# A nanobody against a TfoX N-terminal domain

A proline on a short strand, just after a methionine, lay in the middle of the site on this target, a TfoX N-terminal domain-containing protein from unclassified Chloroflexota. A helix and loops surrounded it. Every structure and every statement about binding here came from computational prediction, and nothing was measured.

Target sequence: MPYNLNLAQRIREILGVRSGLIEKKMFGGVGFLINGNMSCGVLGNDLIVRVGPDRNVSALSQAFAMPFLAPGGKPMAGWVLVALEGLQNDQDLQRWVEQGNEYAQSLPEKK

Starting nanobody: QVQLQESGGGLVQPGGSLRLSCAASGTNSGLSSAGWYRQAPGKERELVASILSGGLIYYAESVEGRFTISRDNVKNTLYLQMNSLKPEDTAMYYCRDQRRDSWGQGTQVTVSS

Backbone model:
């Protein structure tokens, strides 16, 4: 698996056991879904977080944040990448993971 | 440590053009993910354009088609060509190395009659 396994384990420890949580391998990485909605994941050494469209501008200005582009180069509003260098503190990782979890929980459940 | 220095800002009439430059120093590996941000008074800082790893390019919707980001890897310099400027483009423009979270000091762009 060409993604950071230690980062994925740190995310599992933050999320713990909770209703509706599913882990899936996706797109050369791993995704964490809440009630069928993507919350966050790992791509290579980067965290991917679904913060939602209302938080897109503020999230992209935060430390180590970068825009996420779909295959083919299309921007995905409400999704950000965070470089591993900005995730060394567990509190920083937790804050990003919680944003993704909050947004995913706000969405209607998917099968 | 990466140090970033912006230049090229100034006063320009609506419909005009400016080219911003961001010279990077203190890195052997260059700028692998870098972008231009802007902040108008009383507004939050927003990402305007970015060149990402692998050469993918992002533009904010408000500037797409008018602004062009580019990079010269030999000079280690990031550029922003701004065409068809509007008063709402008035802001302090910042260069950022996104993976090192380094900011330049900013260059002012003012679009006014």
């Amino acid at each position: 698996m060409p993604y950071n396994l230690n980062l994925a384990q740190r995310i599992r420890e933050i999320l713990g056991v909770r209703s509706g949580l599913i882990e899936k391998k996706m797109f050369g990485g791993v995704g964490f879904l809440i009630n069928g909605n993507m919350s966050c994941g790992v791509l290579g050494n980067d965290l991917i977080v679904r913060v939602g469209p209302d938080r897109n501008v503020s999230a992209l200005s935060q430390a180590f944040a970068m825009p996420f582009l779909a295959p083919g180069g299309k921007p995905m509003a409400g999704w950000v990448l965070v470089a591993l260098e900005g995730l060394q503190n567990d509190q920083d990782l937790q804050r990003w993971v919680e944003q993704g979890n909050e947004y995913a929980q706000s969405l209607p459940e998917k099968k | 440590q990466v140090q970033l220095q912006e230049s090229g800002g100034g006063l320009v009439q609506p419909g005009g053009s400016l080219r911003l430059s961001c010279a990077a120093s203190g890195t052997n590996s260059g700028l692998s993910s870098a972008g231009w941000y802007r902040q108008a008074p009383g507004k939050e800082r927003e990402l305007v354009a970015s060149i990402l790893s692998g050469g993918l390019i992002y533009y904010a919707e408000s500037v797409e088609g008018r602004f062009t980001i580019s990079r010269d890897n030999v000079k280690n310099t990031l550029y922003l060509q701004m065409n068809s400027l509007k008063p709402e483009d008035t802001a302090m423009y910042y260069c950022r190395d996104q993976r090192r979270d380094s900011w330049g000091q900013g260059t002012q762009v003012t679009v006014s009659s």

Residues are numbered sequentially along each chain, without an antibody numbering scheme. Mutations always refer to the nanobody, and each variant was compared with the parent sequence, the best design up to that point.

In the starting model, the nanobody's framework met the target's helix: E44 lay against V57 and S58, Y37 hydrogen-bonded to the L60 backbone, and the R45 backbone bonded to S61. Framework L47 touched the target's L60 and P67, while CDR2 covered P67, L69 and P75. In CDR3, R96 bonded to the target's backbone at L60 and Q62, Q98 and R99 rested on M66, R99 formed a salt bridge with D46, and D101 lay against A63 and F64.

## CDR2 and CDR3 on either side of P67

Introducing L56W/Y58L gave far looser predicted binding. In the parent's CDR2, L56 had touched the target's L69, and Y58 had spanned P67, L69 and P75. The variant could not be placed reliably on the target. A bulky tryptophan beside a shortened neighbor may have fitted poorly, but the two effects could not be separated.

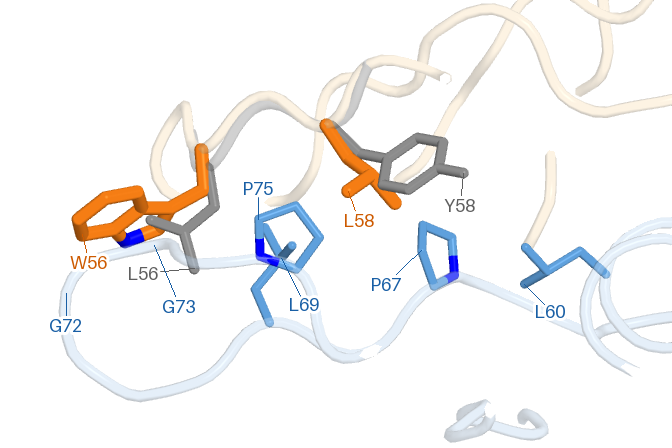
Y58L and L56W laid onto the parent's pose near the target's P67, L69 and P75, with old side chains in gray, new ones in orange and target residues in blue. In every panel, a dashed line is a polar contact in that particular model; some don't hold up in repeat predictions, and the text doesn't count them.

The S53E/Q98F variant was predicted to bind better, and it became the parent sequence. Position 53 in CDR2 had no stable contact with either side chain. In CDR3, glutamine had reached only the target's M66, whereas phenylalanine covered P67 too. The nanobody's Y37 also settled against L60, and R96 and D101 gained hydrogen bonds to the target's backbone at A65 and F64, respectively. A ring on this nonpolar patch seemed the likelier cause, although neither mutation was tested alone.

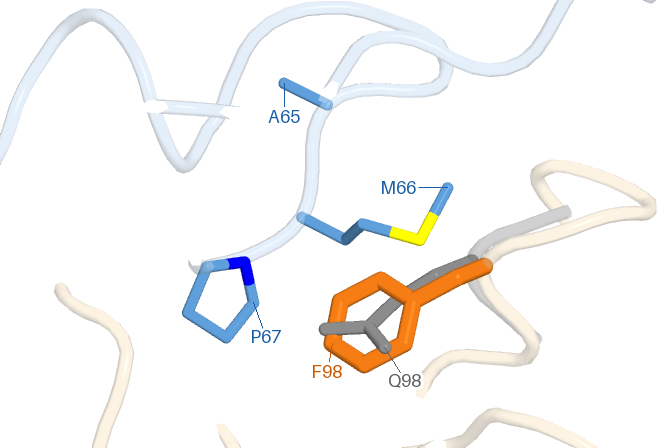
Q98F beside the target's A65, M66 and P67.

I57T was expected to leave binding unchanged and was not kept. This CDR2 isoleucine had only grazed the target's L69. The smaller, polar threonine grazed L69 and G73, and neighboring L56 picked up G73, suggesting a peripheral position with little at stake.

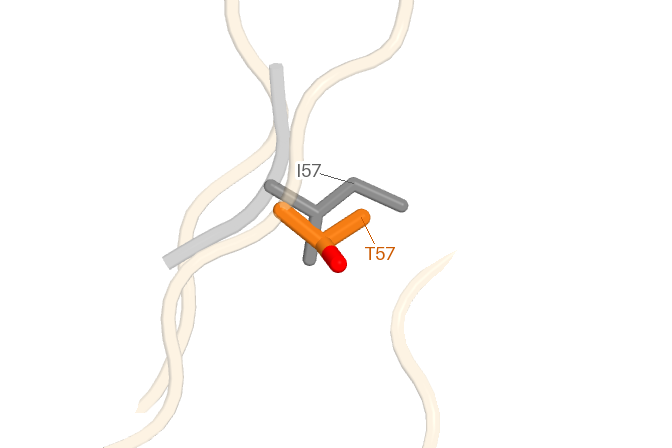
I57T, with no target residue close enough to be drawn.

## CDR3 along the target's backbone, and the CDR2 edge

With L56M/R96P/R99Q/D101Q, modelled binding became much looser, and no dependable pose emerged. Besides altering the CDR2 contact with the target's L69, these mutations replaced three polar CDR3 partners: R96 for the backbone of L60, Q62 and A65, R99 for D46, and D101 for F64. Proline cannot donate hydrogen bonds and glutamine cannot form a salt bridge, so several losses may have added up.

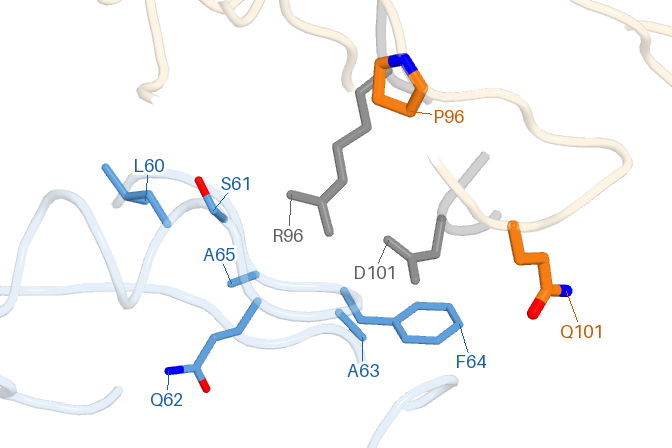
D101Q and R96P laid onto the parent's pose along the target's L60 to A65.

The L56E variant bound about as well in the prediction, so the parent stayed. Glutamate lay against the target's L69 as leucine had, presumably through its carbon stem. The nanobody's L52 lost P67, while R99 gained a salt bridge with the target's E85. Position 56 apparently did not need a hydrophobic residue.

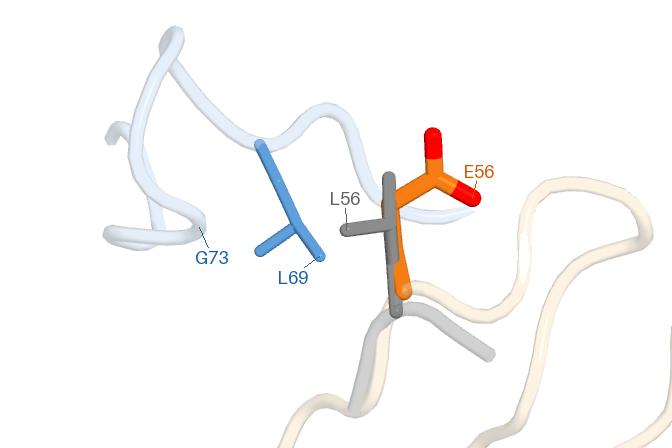
L56E near the target's L69 and G73.

The models suggested that D101N left binding unchanged, and it was not carried forward. Asparagine kept the packing on the target's A63 and F64 and the bond to the F64 backbone, and the nanobody's R99 again reached E85. The two side chains have nearly the same shape, so size and polarity seemed to matter more here than charge.

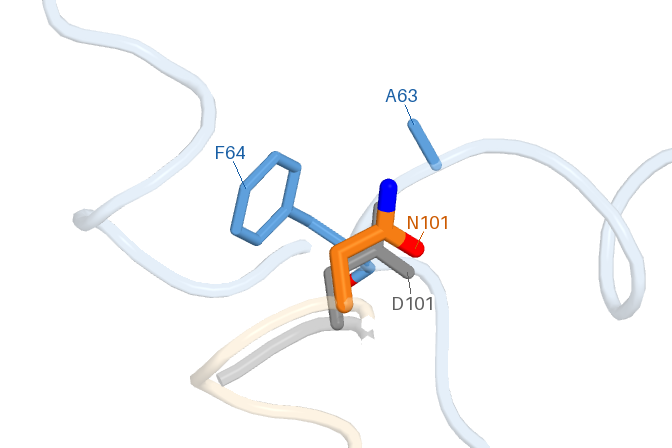
D101N against the target's A63 and F64.

Introducing L56T/R96Y/R100G/D101Q led to far looser computed binding, with no trustworthy placement. In the parent, L56 had met the target's L69 and R100 had only brushed F64, while R96 and D101 had held the backbone between L60 and A65. Tyrosine could hardly have reproduced arginine's several hydrogen bonds, and glutamine might have been too long at 101, but no single mutation could be blamed.

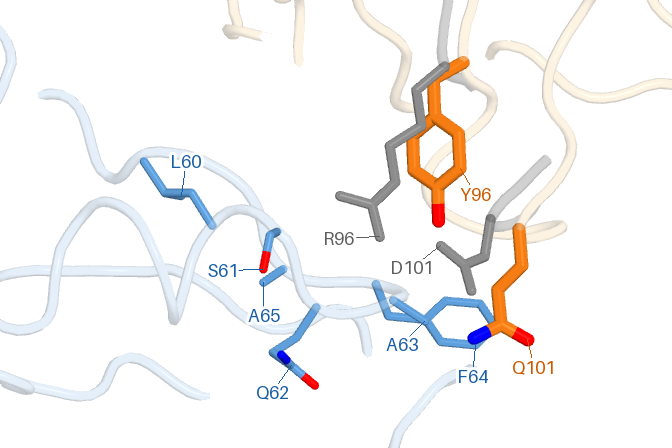
R96Y and D101Q by the target's L60 to A65.

The G30R/S32Y/F98E/D101N variant was predicted to bind much worse. The two CDR1 positions made no lasting contact before or after. E98 kept the target's M66 but lost P67, N101 lost the bond to F64, and framework Y37 and R45 let go of L60 and S61. Since D101N alone had been tolerated, a charge on the nonpolar patch was a plausible culprit, though indirect CDR1 effects remained possible.

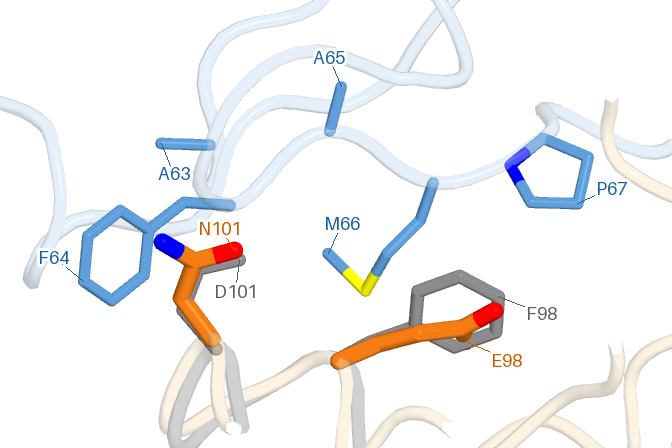
F98E and D101N along the target's A63 to P67.

R100L was expected to leave binding as it was and was set aside. Leucine, like arginine, only skimmed the target's F64, so this CDR3 position seemed to contribute little through either charge or packing.

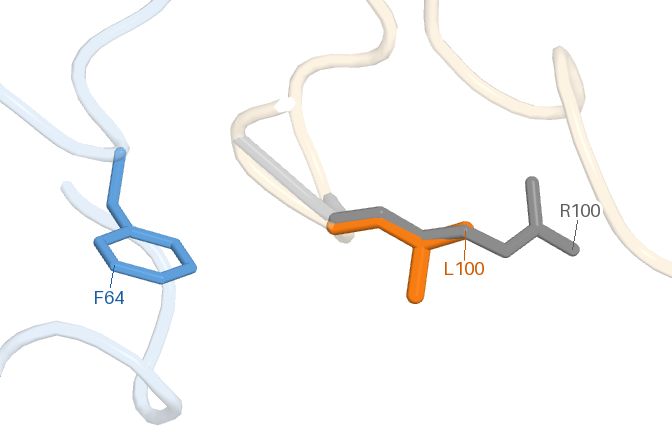
R100L near the target's F64.

## The P67, L69 and P75 surface and its neighbors

With Y58D, predicted binding became tighter, and this variant became the parent sequence. Tyrosine had touched the target's P67, L69 and P75, while aspartate touched only L69 and P75. The contacts did not explain the gain, but the aromatic ring was evidently dispensable at this CDR2 position.

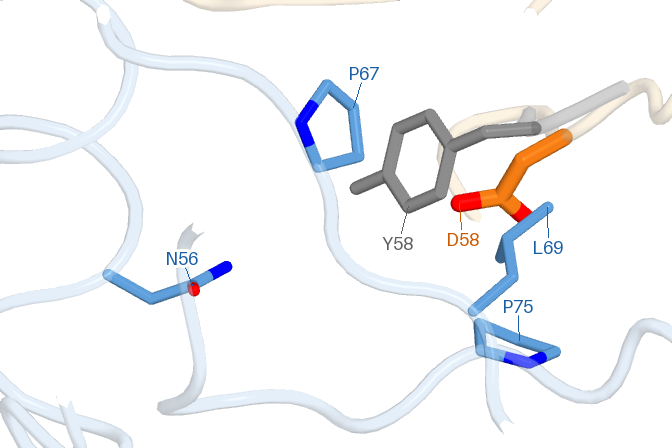
Y58D among the target's N56, P67, L69 and P75.

The I57T variant, made on this new parent, bound about equally well in the model and was not retained. Neither isoleucine nor threonine held a steady contact with the target.

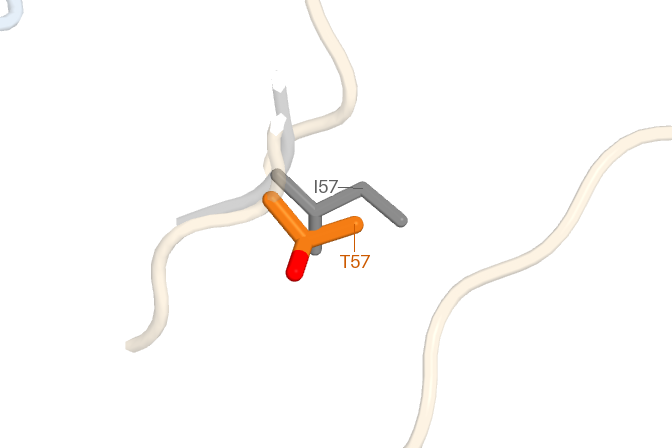
I57T in the D58 parent, with no target residue near enough to show.

The prediction was that L56P/F98W weakened binding. P56 touched the target's G73 as well as L69, and W98 kept M66 and P67 while adding a hydrogen bond to the A65 backbone. The nanobody's D58, however, lost L69. Proline may have constrained CDR2, or tryptophan may have been too large. Either way, the added contacts did not make a better design.

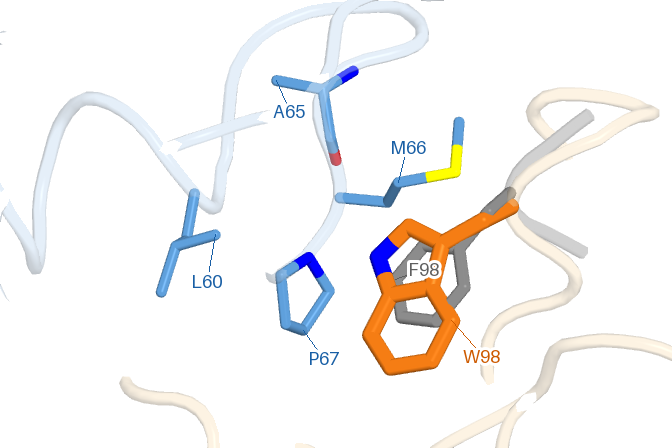
F98W beside the target's L60, A65, M66 and P67.

Introducing S33A/S50A/L56G/I57T gave tighter predicted binding, and all four mutations entered the parent sequence. In CDR1, A33 lost serine's faint contact with the target's M66. In CDR2, A50 sat against P67, which serine had only brushed in the parent. G56 retained just a trace of the L69 contact, and T57 grazed L69 and P75. The nanobody's L47 gained L60, and D58 traded L69 for P67. Smaller side chains may have let this face settle closer to the proline, though none could be credited individually.

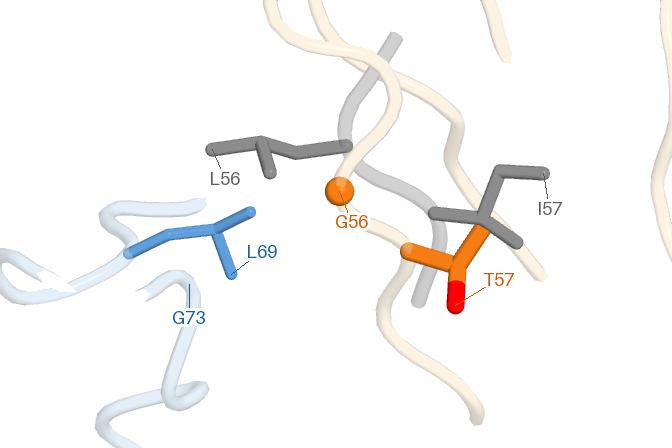
L56G and I57T near the target's L69 and G73.

## CDR3 against A63 to P67

The D101F variant was predicted to bind far worse. Phenylalanine still lay on the target's A63 and F64 but lost the bond to the F64 backbone. The nanobody's L52 and R96 gained packing on M66 and A63, respectively, while framework Y37, E44 and R45 lost contacts with the helix at L60, V57 and S61. The large ring probably shifted the whole nanobody, which the compact asparagine had not done.

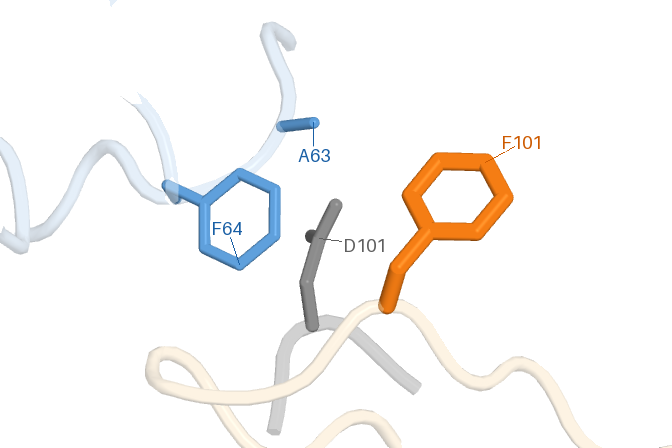
D101F against the target's A63 and F64.

F98L was expected to leave binding about the same, so phenylalanine stayed. Leucine kept the target's M66 but missed P67, and the nanobody's D101 lost its bond to F64. Neither contact therefore seemed essential, and nonpolar character at 98 may have mattered more than a ring.

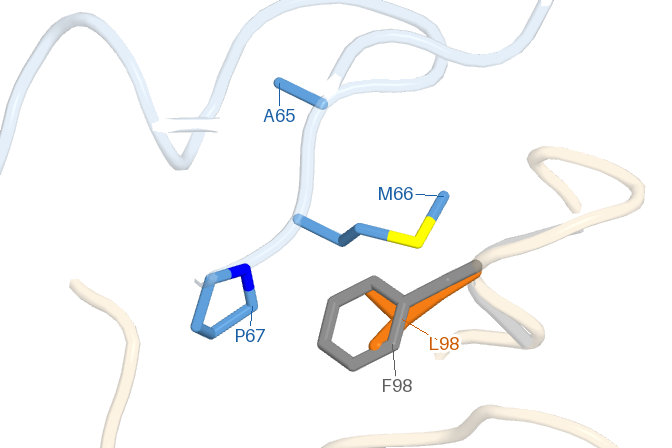
F98L beside the target's A65, M66 and P67.

With D58L/R96N/F98D/R100K, computed binding became far looser, and the model found no reliable pose. D58 had met the target's P67 and P75, and R100 had scarcely reached F64. Asparagine at 96 was probably too short for arginine's backbone bonds, and aspartate at 98 brought a charge to M66 and P67. Their separate costs remained unknown.

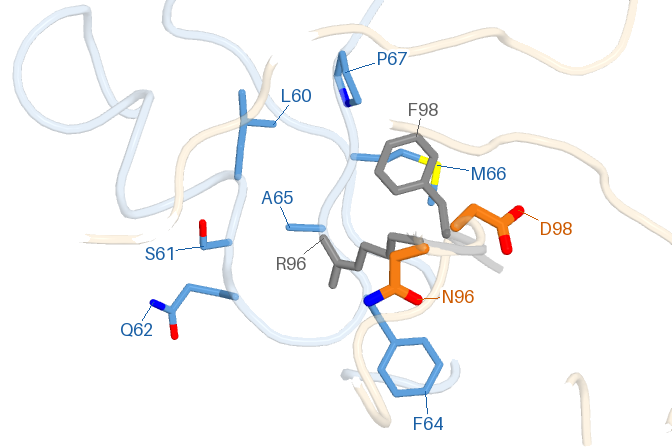
F98D and R96N laid onto the parent's pose near the target's L60, Q62, A65, M66 and P67.

## What the predictions favored

The best design carried S33A/S50A/S53E/L56G/I57T/Y58D/Q98F. It was predicted to bind far better than the start, with a confidently modelled interface.

Final nanobody: QVQLQESGGGLVQPGGSLRLSCAASGTNSGLSAAGWYRQAPGKERELVAAILEGGGTDYAESVEGRFTISRDNVKNTLYLQMNSLKPEDTAMYYCRDFRRDSWGQGTQVTVSS

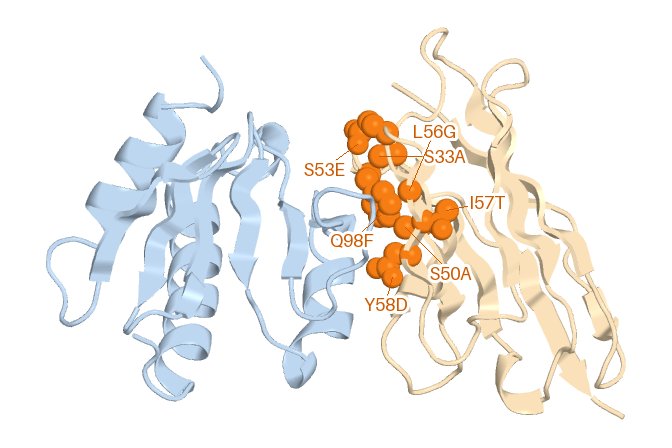
The final complex, with the target in pale blue, the nanobody in pale orange and the side chains that differ from the start as orange spheres.

The predictions favored nonpolar cover for the target's M66 and P67, supplied by the nanobody's F98, L47, A50 and L52, with leucine also acceptable at 98. In CDR2 they preferred aspartate to tyrosine at 58 and accepted small residues at 56 and 57.

The target's backbone from L60 to A65 was best served by polar partners: arginine at 96 and a compact aspartate or asparagine at 101. R99 paired with the target's D46, and framework Y37, E44 and R45 held the helix. Every variant that replaced R96 or R99 fared much worse, although those replacements always came with other mutations.

The clearest thing to avoid was a bulky ring at 101. Acidic residues at 98, leucine at 58, and tryptophan or proline at 56 were also suspect, having appeared only in combinations predicted to weaken binding.